Side-chain recognition between a nanobody and an AbiEii toxin

The target was a Xylariales nucleotidyl transferase, an AbiEii toxin of a type IV toxin–antitoxin system, or possibly one domain of it: MPRMKTELTSEDIDVALHALDVMFGESPLLMSVAPIRFMVVGGTMAVKYFQVRSMTKDVDYLTDPNIDSDKMYRAEIRTAVQRVANALDMEEDWFNDEVKLWIHAPKRLGLFLESVEQNIVIFQGTNMTIYAARLDWQLERKLRRITNGKQTAQSNKDVSDAVAILSYLKGDGPPLRAADLEAMNFNGFEGSMSKGVRKVREEYKKRFEEDGIVD

The starting binder was a 125-residue nanobody: QVQLQESGGGLVQAGGSLRLSCAASGGTFSLRTMGWFRQAPGKEREFVAASRGSFSNTYYADSVRGRFTISRDNAKNTVYLEMNSLKPEDTAVYYCAASRIFLGRFSLPESYAFWGQGTQVTVSS

Here is the predicted structure of the unmutated complex.
């Protein structure tokens, strides 16, 4: 028997999202509010958008809070996710909203709407649309994980992901200031980000042979 | 939905100073790149200065670097342009502009979604 997939390539994610989109179309309840909007974070960004990694464990999302507030829609979405998992021999939580735990409830709608306005589309189906979460919010999250994490393979992935985000935010402008990055606090977390900023600054310069962050 | 209102223009002698203000209505001011552009009669609109939304970075056209300072007050949803050592060549209508969220190209008018009506600055010799 084939082994259940525990890591997803870009193509695995595409196939699963297309299947999810089809299953949304089979639900009269979900069709009453389609197209349903989501935002994504984490490894999906690295695999699908920045293309700096070949695989990720899952798709970590937030549903439009106006839809997510209703338990009927949440349950129907979860049922569709489980049907895709069964059909494709994937883990049941391949599409999960664990990021919700890292966003204070009053801030979820604002972050979501700002992410939609950013208009970086990761997946566009008939019945669903997935947007990238605000890139500066994602960078803060990576910097905190790097600062608080041990030196591991996961820490290296976080640094690489953060460099990709930093490159995008810098664009054609000047380097970002270390003090501005260290002052980011979109969710009200406490604690320094100096270690994470230092590591990302060093790796950006190594990769691009120019400064991405300055004092 | 985003509306921009410039103020502070006027007549000033060469070597003088002037401070322009741009009040923004609508949400998400602190996340937007704010820019100043200017247009002299018979010329194309040109970039002057920009302030990056999520970060404190500023960017200036070469012709104004060292003389002009852009700043912002997120609590008042206002961006400022302090103009010092003014020259007759600085005479123009000055426009405030705002981007959508997350925009990396500062110097191109096409990168800005919202514009004010402009304020006249005249520098006499």
């Amino acid at each position: 028997m084939p082994r259940m997939k525990t890591e997803l390539t870009s193509e695995d994610i595409d196939v699963a999202l297309h299947a999810l989109d089809v299953m949304f179309g089979e639900s009269p309840l979900l069709m009453s509010v389609a197209p349903i909007r989501f935002m994504v974070v984490g490894g999906t960004m690295a695999v699908k958008y920045f293309q700096v990694r070949s695989m990720t464990k899952d798709v970590d999302y937030l549903t439009d809070p106006n839809i997510d507030s209703d338990k009927m829609y949440r349950a129907e979405i979860r049922t569709a996710v489980q049907r895709v998992a069964n059909a494709l021999d994937m883990e049941e939580d391949w599409f999960n909203d664990e990021v919700k735990l890292w966003i204070h409830a009053p801030k979820r709608l604002g972050l979501f709407l700002e992410s939609v306005e950013q208009n970086i589309v990761i997946f566009q189906g008939t019945n669903m649309t997935i947007y990238a979460a605000r890139l500066d919010w994602q960078l803060e999250r990576k910097l905190r994980r790097i600062t608080n994490g041990k030196q591991t393979a996961q820490s290296n992935k976080d640094v690489s992901d953060a460099v990709a985000i930093l490159s995008y935010l810098k664009g054609d402008g000047p380097p970002l200031r270390a003090a501005d990055l260290e002052a980011m606090n979109f969710n009200g977390f406490e604690g320094s980000m100096s270690k994470g900023v230092r590591k990302v600054r060093e790796e950006y310069k190594k990769r691009f042979e120019e400064d991405g962050i300055v004092d | 939905q985003v509306q921009l209102q410039e103020s502070g223009g006027g007549l000033v002698q060469a070597g003088g100073s002037l401070r322009l203000s741009c009040a923004a209505s609508g949400g998400t001011f602190s996340l937007r790149t704010m820019g100043w552009f200017r247009q002299a009669p018979g010329k194309e609109r040109e970039f002057v200065a920009a302030s990056r939304g999520s970060f404190s970075n500023t960017y200036y056209a070469d012709s104004v670097r060292g003389r002009f300072t852009i700043s912002r007050d997120n609590a008042k949803n206002t961006v400022y342009l302090e103009m010092n050592s003014l020259k007759p060549e600085d005479t123009a209508v000055y426009y405030c502009a705002a981007s959508r969220i997350f925009l990396g190209r500062f110097s191109l008018p096409e990168s800005y979604a919202f514009w004010g009506q402009g304020t006249q600055v005249t520098v006499s010799s």

Both chains were numbered sequentially, without an antibody numbering scheme. All structures and binding outcomes were estimated computationally, and none was measured.

The site combined helices and loops of the target. The nanobody's CDR1 lay against the helical Glu114 and Glu117 and the loop residue Arg134. CDR2 reached Asp136, Asp180 and a hydrophobic patch around Leu176, while CDR3 touched Glu114, Tyr168, Asp172 and Gly173. Each candidate was made from the best design so far, the incumbent, and compared with it.

With R32Y in CDR1, predicted binding went up. The binder's Arg32 had formed a salt bridge with target Glu117, whereas tyrosine hydrogen-bonded to that glutamate and packed against it. Nearby, binder Thr28 gained backbone and side-chain hydrogen bonds to Glu117, and Leu31 packed on it too. Enclosing the glutamate was perhaps worth more than an exposed ion pair. This candidate became the incumbent.

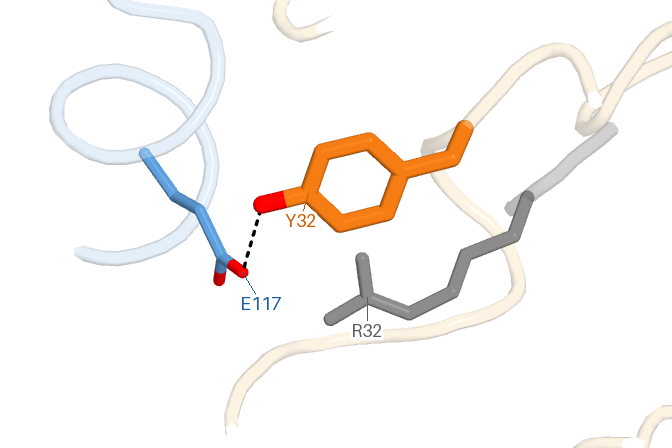
R32Y beside target Glu117, with the old side chain gray, the new one orange and target residues blue. These views use one predicted model apiece and draw its polar contacts as dashes; the text counts only contacts that most of the models share.

N57A in CDR2 was expected to weaken binding. The binder's Asn57 had packed on target Pro174 and Leu176 and hydrogen-bonded to the backbone of Pro175. The candidate could not be placed reliably, but alanine has no amide with which to keep that bond. Asn57 stayed.

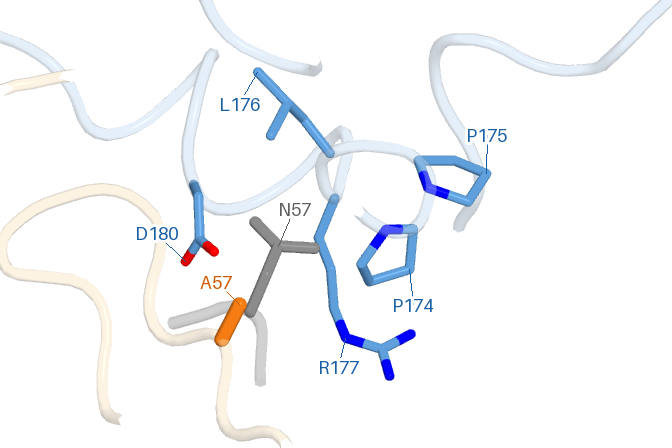
N57A with target Pro174, Pro175, Leu176, Arg177 and Asp180.

Compared with the incumbent, the binder carrying L31F showed a loss of predicted affinity. Its Leu31, in CDR1, had rested on target Glu114, Glu117 and Arg134, whose side chains offer nonpolar stems beneath charged tips. A rigid ring may have fitted there less well, although no dependable pose emerged to show it. The mutation was dropped.

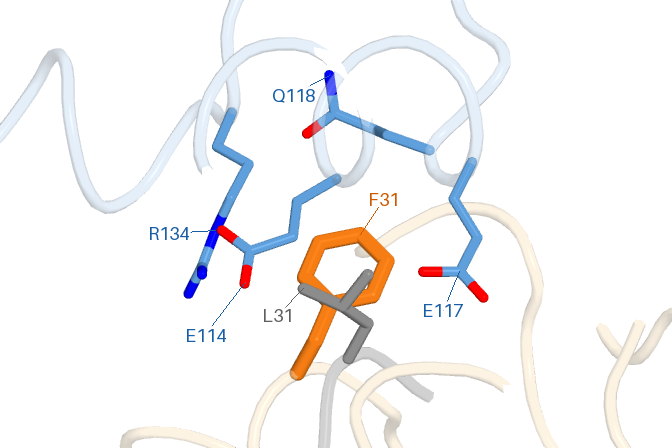
L31F among target Glu114, Glu117, Gln118 and Arg134.

For N57R, computed affinity was greatly diminished, and the candidate was set aside. Its placement was uncertain, but a long cation would struggle to reproduce asparagine's short reach to the target backbone at Pro175. Together with the alanine result, this suggested that the position needed a compact polar group.

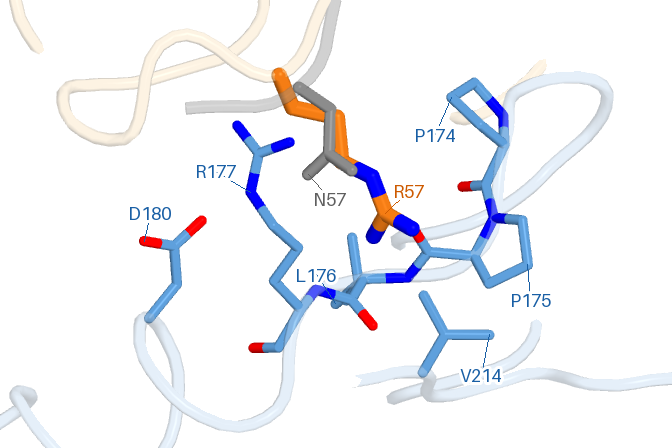
N57R laid onto the earlier design's pose, near target Pro174, Pro175, Leu176, Arg177 and Asp180.

When F55Y in CDR2 and F102T in CDR3 were introduced together, the model made the binder a much looser partner. Its Phe55 had sat among target Leu169, Leu176, Leu181 and Met184, and Phe102 against Leu135 and Leu169. Both mutations added polarity at greasy contacts, but this candidate, which had no trustworthy pose, could not divide the blame. Neither was kept.

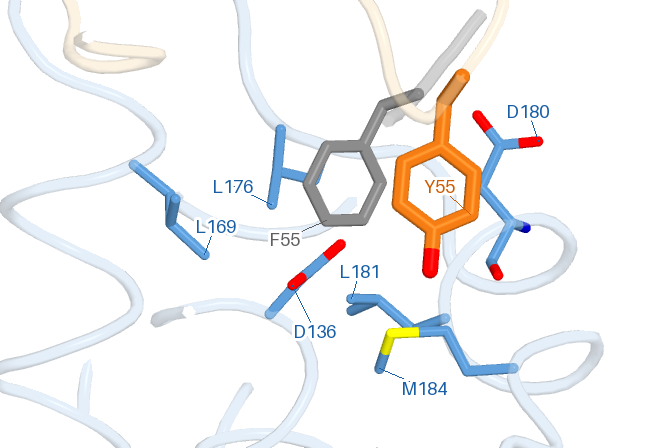
F55Y laid onto the earlier design's pose, among target Asp136, Leu169, Leu176, Asp180, Leu181 and Met184.

F55L appeared to impair predicted binding severely. Leucine kept the position hydrophobic, yet the model no longer settled on a complex. The target's leucine and methionine pocket probably required the volume and flat face of the ring, so Phe55 remained.

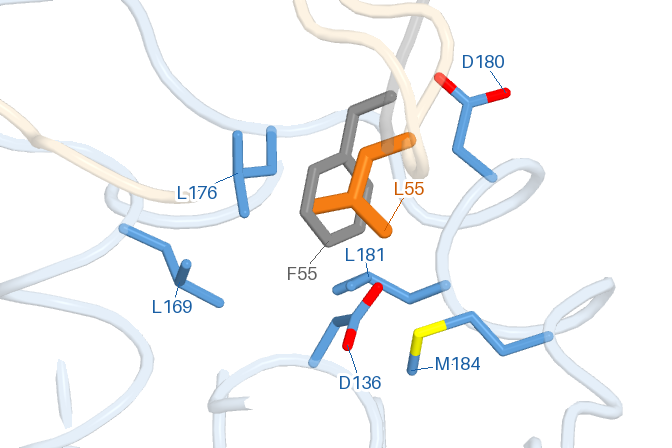
F55L with target Asp136, Leu169, Leu176, Asp180, Leu181 and Met184.

With L31N, modelled binding went down sharply and left no credible pose. Asparagine is close to leucine in size but polar, and would be a poor cover for the stems of target Glu114, Glu117 and Arg134. Since phenylalanine had also lost ground, a medium aliphatic side chain seemed the best fit, and Leu31 was retained.

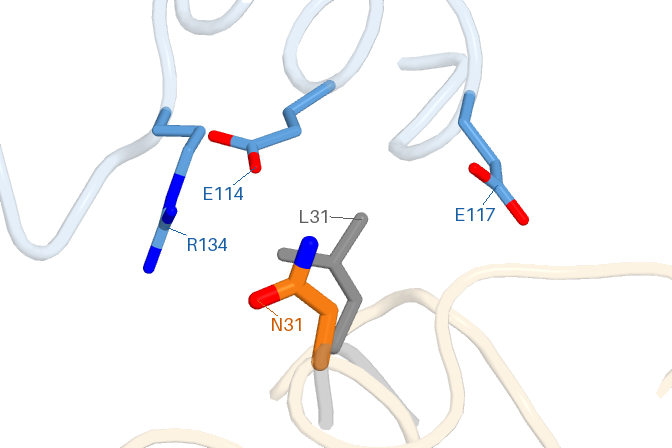
L31N laid onto the earlier design's pose, beside target Glu114, Glu117 and Arg134.

The pair Y32I and S56R was predicted to weaken binding greatly. Isoleucine could not supply the hydrogen bond from binder Tyr32 to target Glu117. In CDR2, Ser56 had bonded to target Asp180 through both backbone and hydroxyl, a close arrangement that arginine might disrupt despite its complementary charge. The new contacts were unresolved, and the pair was discarded.

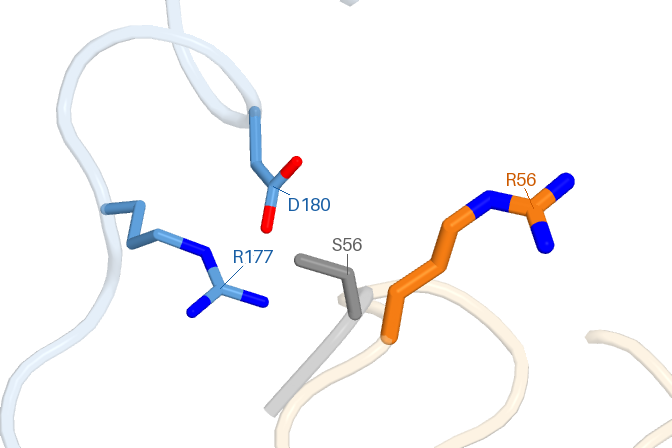
S56R laid onto the earlier design's pose, near target Arg177 and Asp180.

Relative to the incumbent, a binder with Y32H and S56K showed a large loss of computed affinity and was likewise rejected, without a reliable pose. Histidine has a shorter reach than tyrosine toward target Glu117, and lysine again put a long cation where serine had met Asp180, near the target's own Arg177. Because the two positions changed together in both candidates, neither could be singled out.

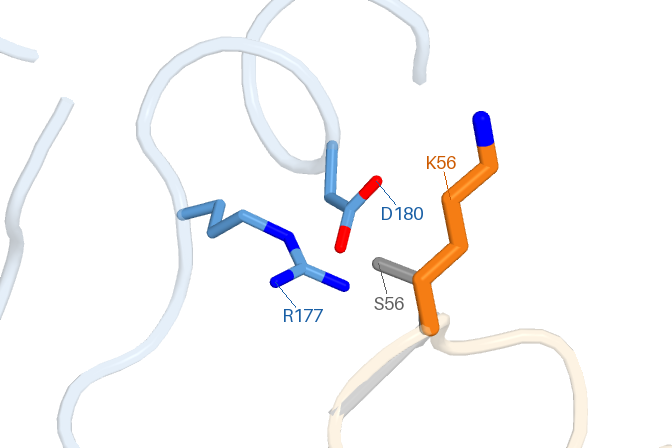
S56K laid onto the earlier design's pose, near target Arg177 and Asp180.

For F55Y alone, predicted affinity was far below the incumbent's. The added hydroxyl was thus enough for a large loss without F102T. No firm pose was obtained, but the hydroxyl may have crowded the hydrophobic pocket or been buried without a partner. With F55L, this pointed to a close fit for phenylalanine, which stayed.

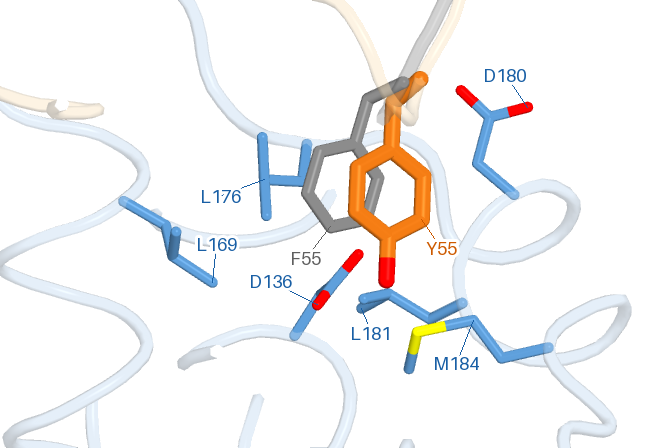
F55Y laid onto the earlier design's pose, with target Asp136, Leu169, Leu176, Asp180, Leu181 and Met184.

Introducing G27R into CDR1 gave the target a looser partner in the model. The binder's Gly27 had only grazed target Glu117, and arginine found no lasting contact, while neighboring Thr28 lost its backbone hydrogen bond to that glutamate. Glycine may have allowed the loop shape that this bond required. The incumbent stood.

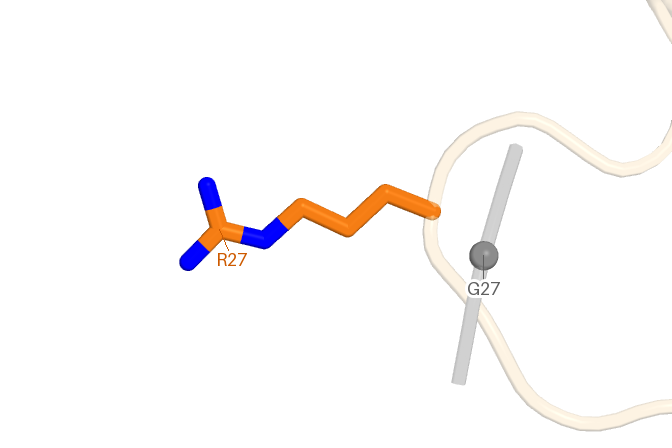
G27R with the old binder laid onto the new pose and no target residue close enough to be drawn.

G27D with T28S appeared to impair computed binding and was not adopted. The pose was uncertain, and the two effects were inseparable. Aspartate again removed glycine's flexibility and brought negative charge near target Glu117, while serine kept the hydroxyl of binder Thr28 but lacked its methyl group.

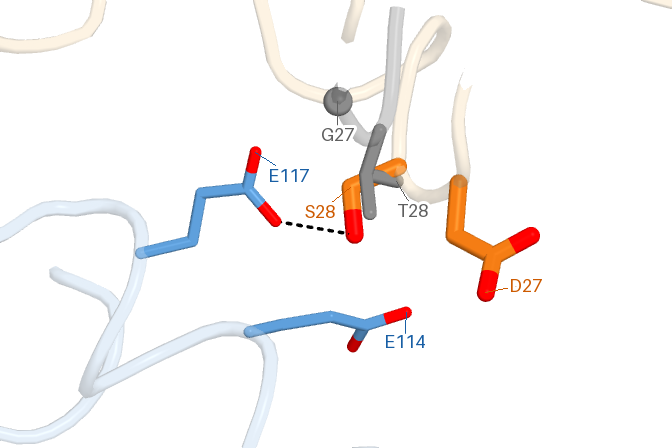
G27D and T28S near target Glu114 and Glu117.

With R52Y in CDR2 and F102D in CDR3, predicted binding went up greatly. The binder's Arg52 had hydrogen-bonded to the backbone of target Lys170 and Pro174 and packed on Leu176. Tyrosine kept the Lys170 bond and the Leu176 contact and also packed on Lys170, plausibly a better neighbor for a neutral ring than for another cation. Binder Asn57 now bonded to the Pro174 backbone, and Tyr59 to the backbone of Asp172, on which it also packed, although Phe106 left Gly173.

At position 102, aspartate gave up phenylalanine's packing on target Leu135 and Leu169 and merely brushed Tyr49 and Tyr168, so its contacts did not explain the gain. Neither mutation could be credited alone, and both passed into the new incumbent.

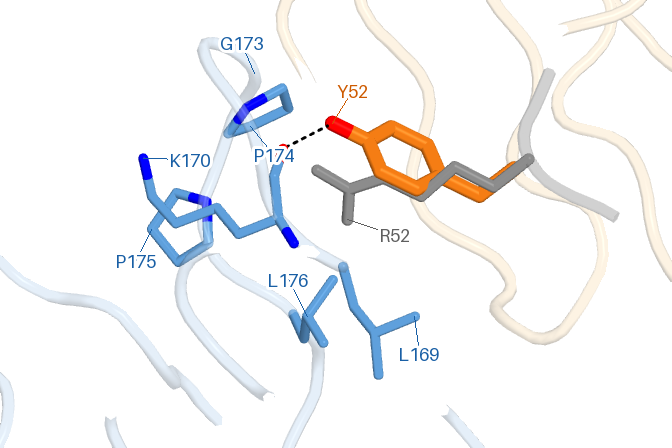
R52Y with target Leu169, Lys170, Gly173, Pro174, Pro175 and Leu176.

On this background, F55Y was again expected to weaken binding greatly. The binder's Phe55 had been packing on target Leu169, Leu176, Asp180 and Leu181, and the tyrosine variant could not be positioned with confidence. The pocket seemed no more tolerant of a hydroxyl than before, and phenylalanine was kept.

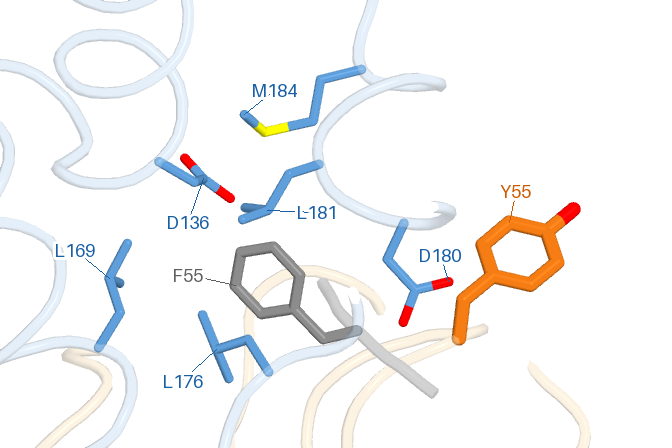
F55Y laid onto the earlier design's pose, surrounded by target Asp136, Leu169, Leu176, Asp180, Leu181 and Met184.

Against the incumbent, the binder carrying I101F in CDR3 showed a gain in predicted affinity. Its Ile101 had packed on target Gln118, Ile120 and Leu135, and phenylalanine kept Gln118 and Ile120 only. Binder Tyr59 gained a hydrogen bond to the Asp172 side chain, while Thr28 lost its packing on Glu114 and Leu31 its packing on Gln118. The broader ring may have covered its patch better, though these mixed changes did not clearly account for the improvement. The mutation was carried forward.

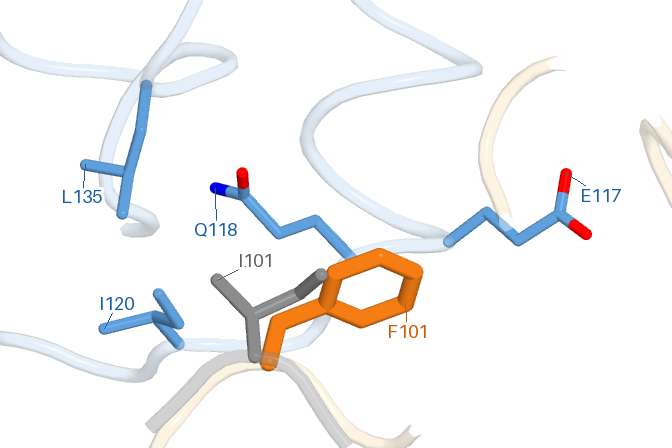
I101F beside target Glu117, Gln118, Ile120 and Leu135.

The best design overall combined R32Y, R52Y, I101F and F102D, and was predicted to bind far better than the start, with a confidently modelled interface: QVQLQESGGGLVQAGGSLRLSCAASGGTFSLYTMGWFRQAPGKEREFVAASYGSFSNTYYADSVRGRFTISRDNAKNTVYLEMNSLKPEDTAVYYCAASRFDLGRFSLPESYAFWGQGTQVTVSS

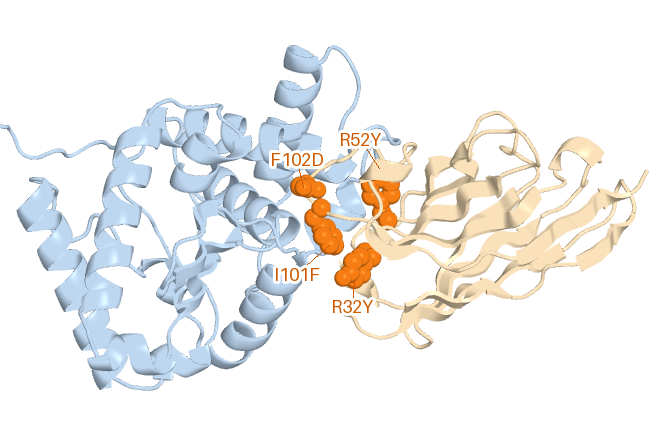
The final complex, with the target pale blue, the binder pale orange and side chains that differ from the start as orange spheres.

The predictions favored a binder anchored by Phe55 in the target's pocket of Leu169, Leu176 and Leu181, flanked by small polar residues: Ser54 on Asp136, Ser56 on Asp180 and Asn57 on the backbone near Pro174. Target Glu117 was best served by hydrogen bonds from Thr28 and Tyr32, with aliphatic Leu31 alongside and glycine at position 27. The favored design also set Tyr52 against target Lys170 and Phe101 against Gln118 and Ile120, and needed no aromatic at 102. Target Asp172 was held by binder Tyr59 and by Gly104 through Ser107, including a salt bridge from Arg105, although those positions were never varied.

The predictions argued against a hydroxyl or a smaller side chain at 55, a ring or an amide at 31, and shortening or lengthening Asn57. Nor did the site's acidic residues justify adding positive charge: every candidate that introduced arginine or lysine, alone or in a pair, was computed to bind less well.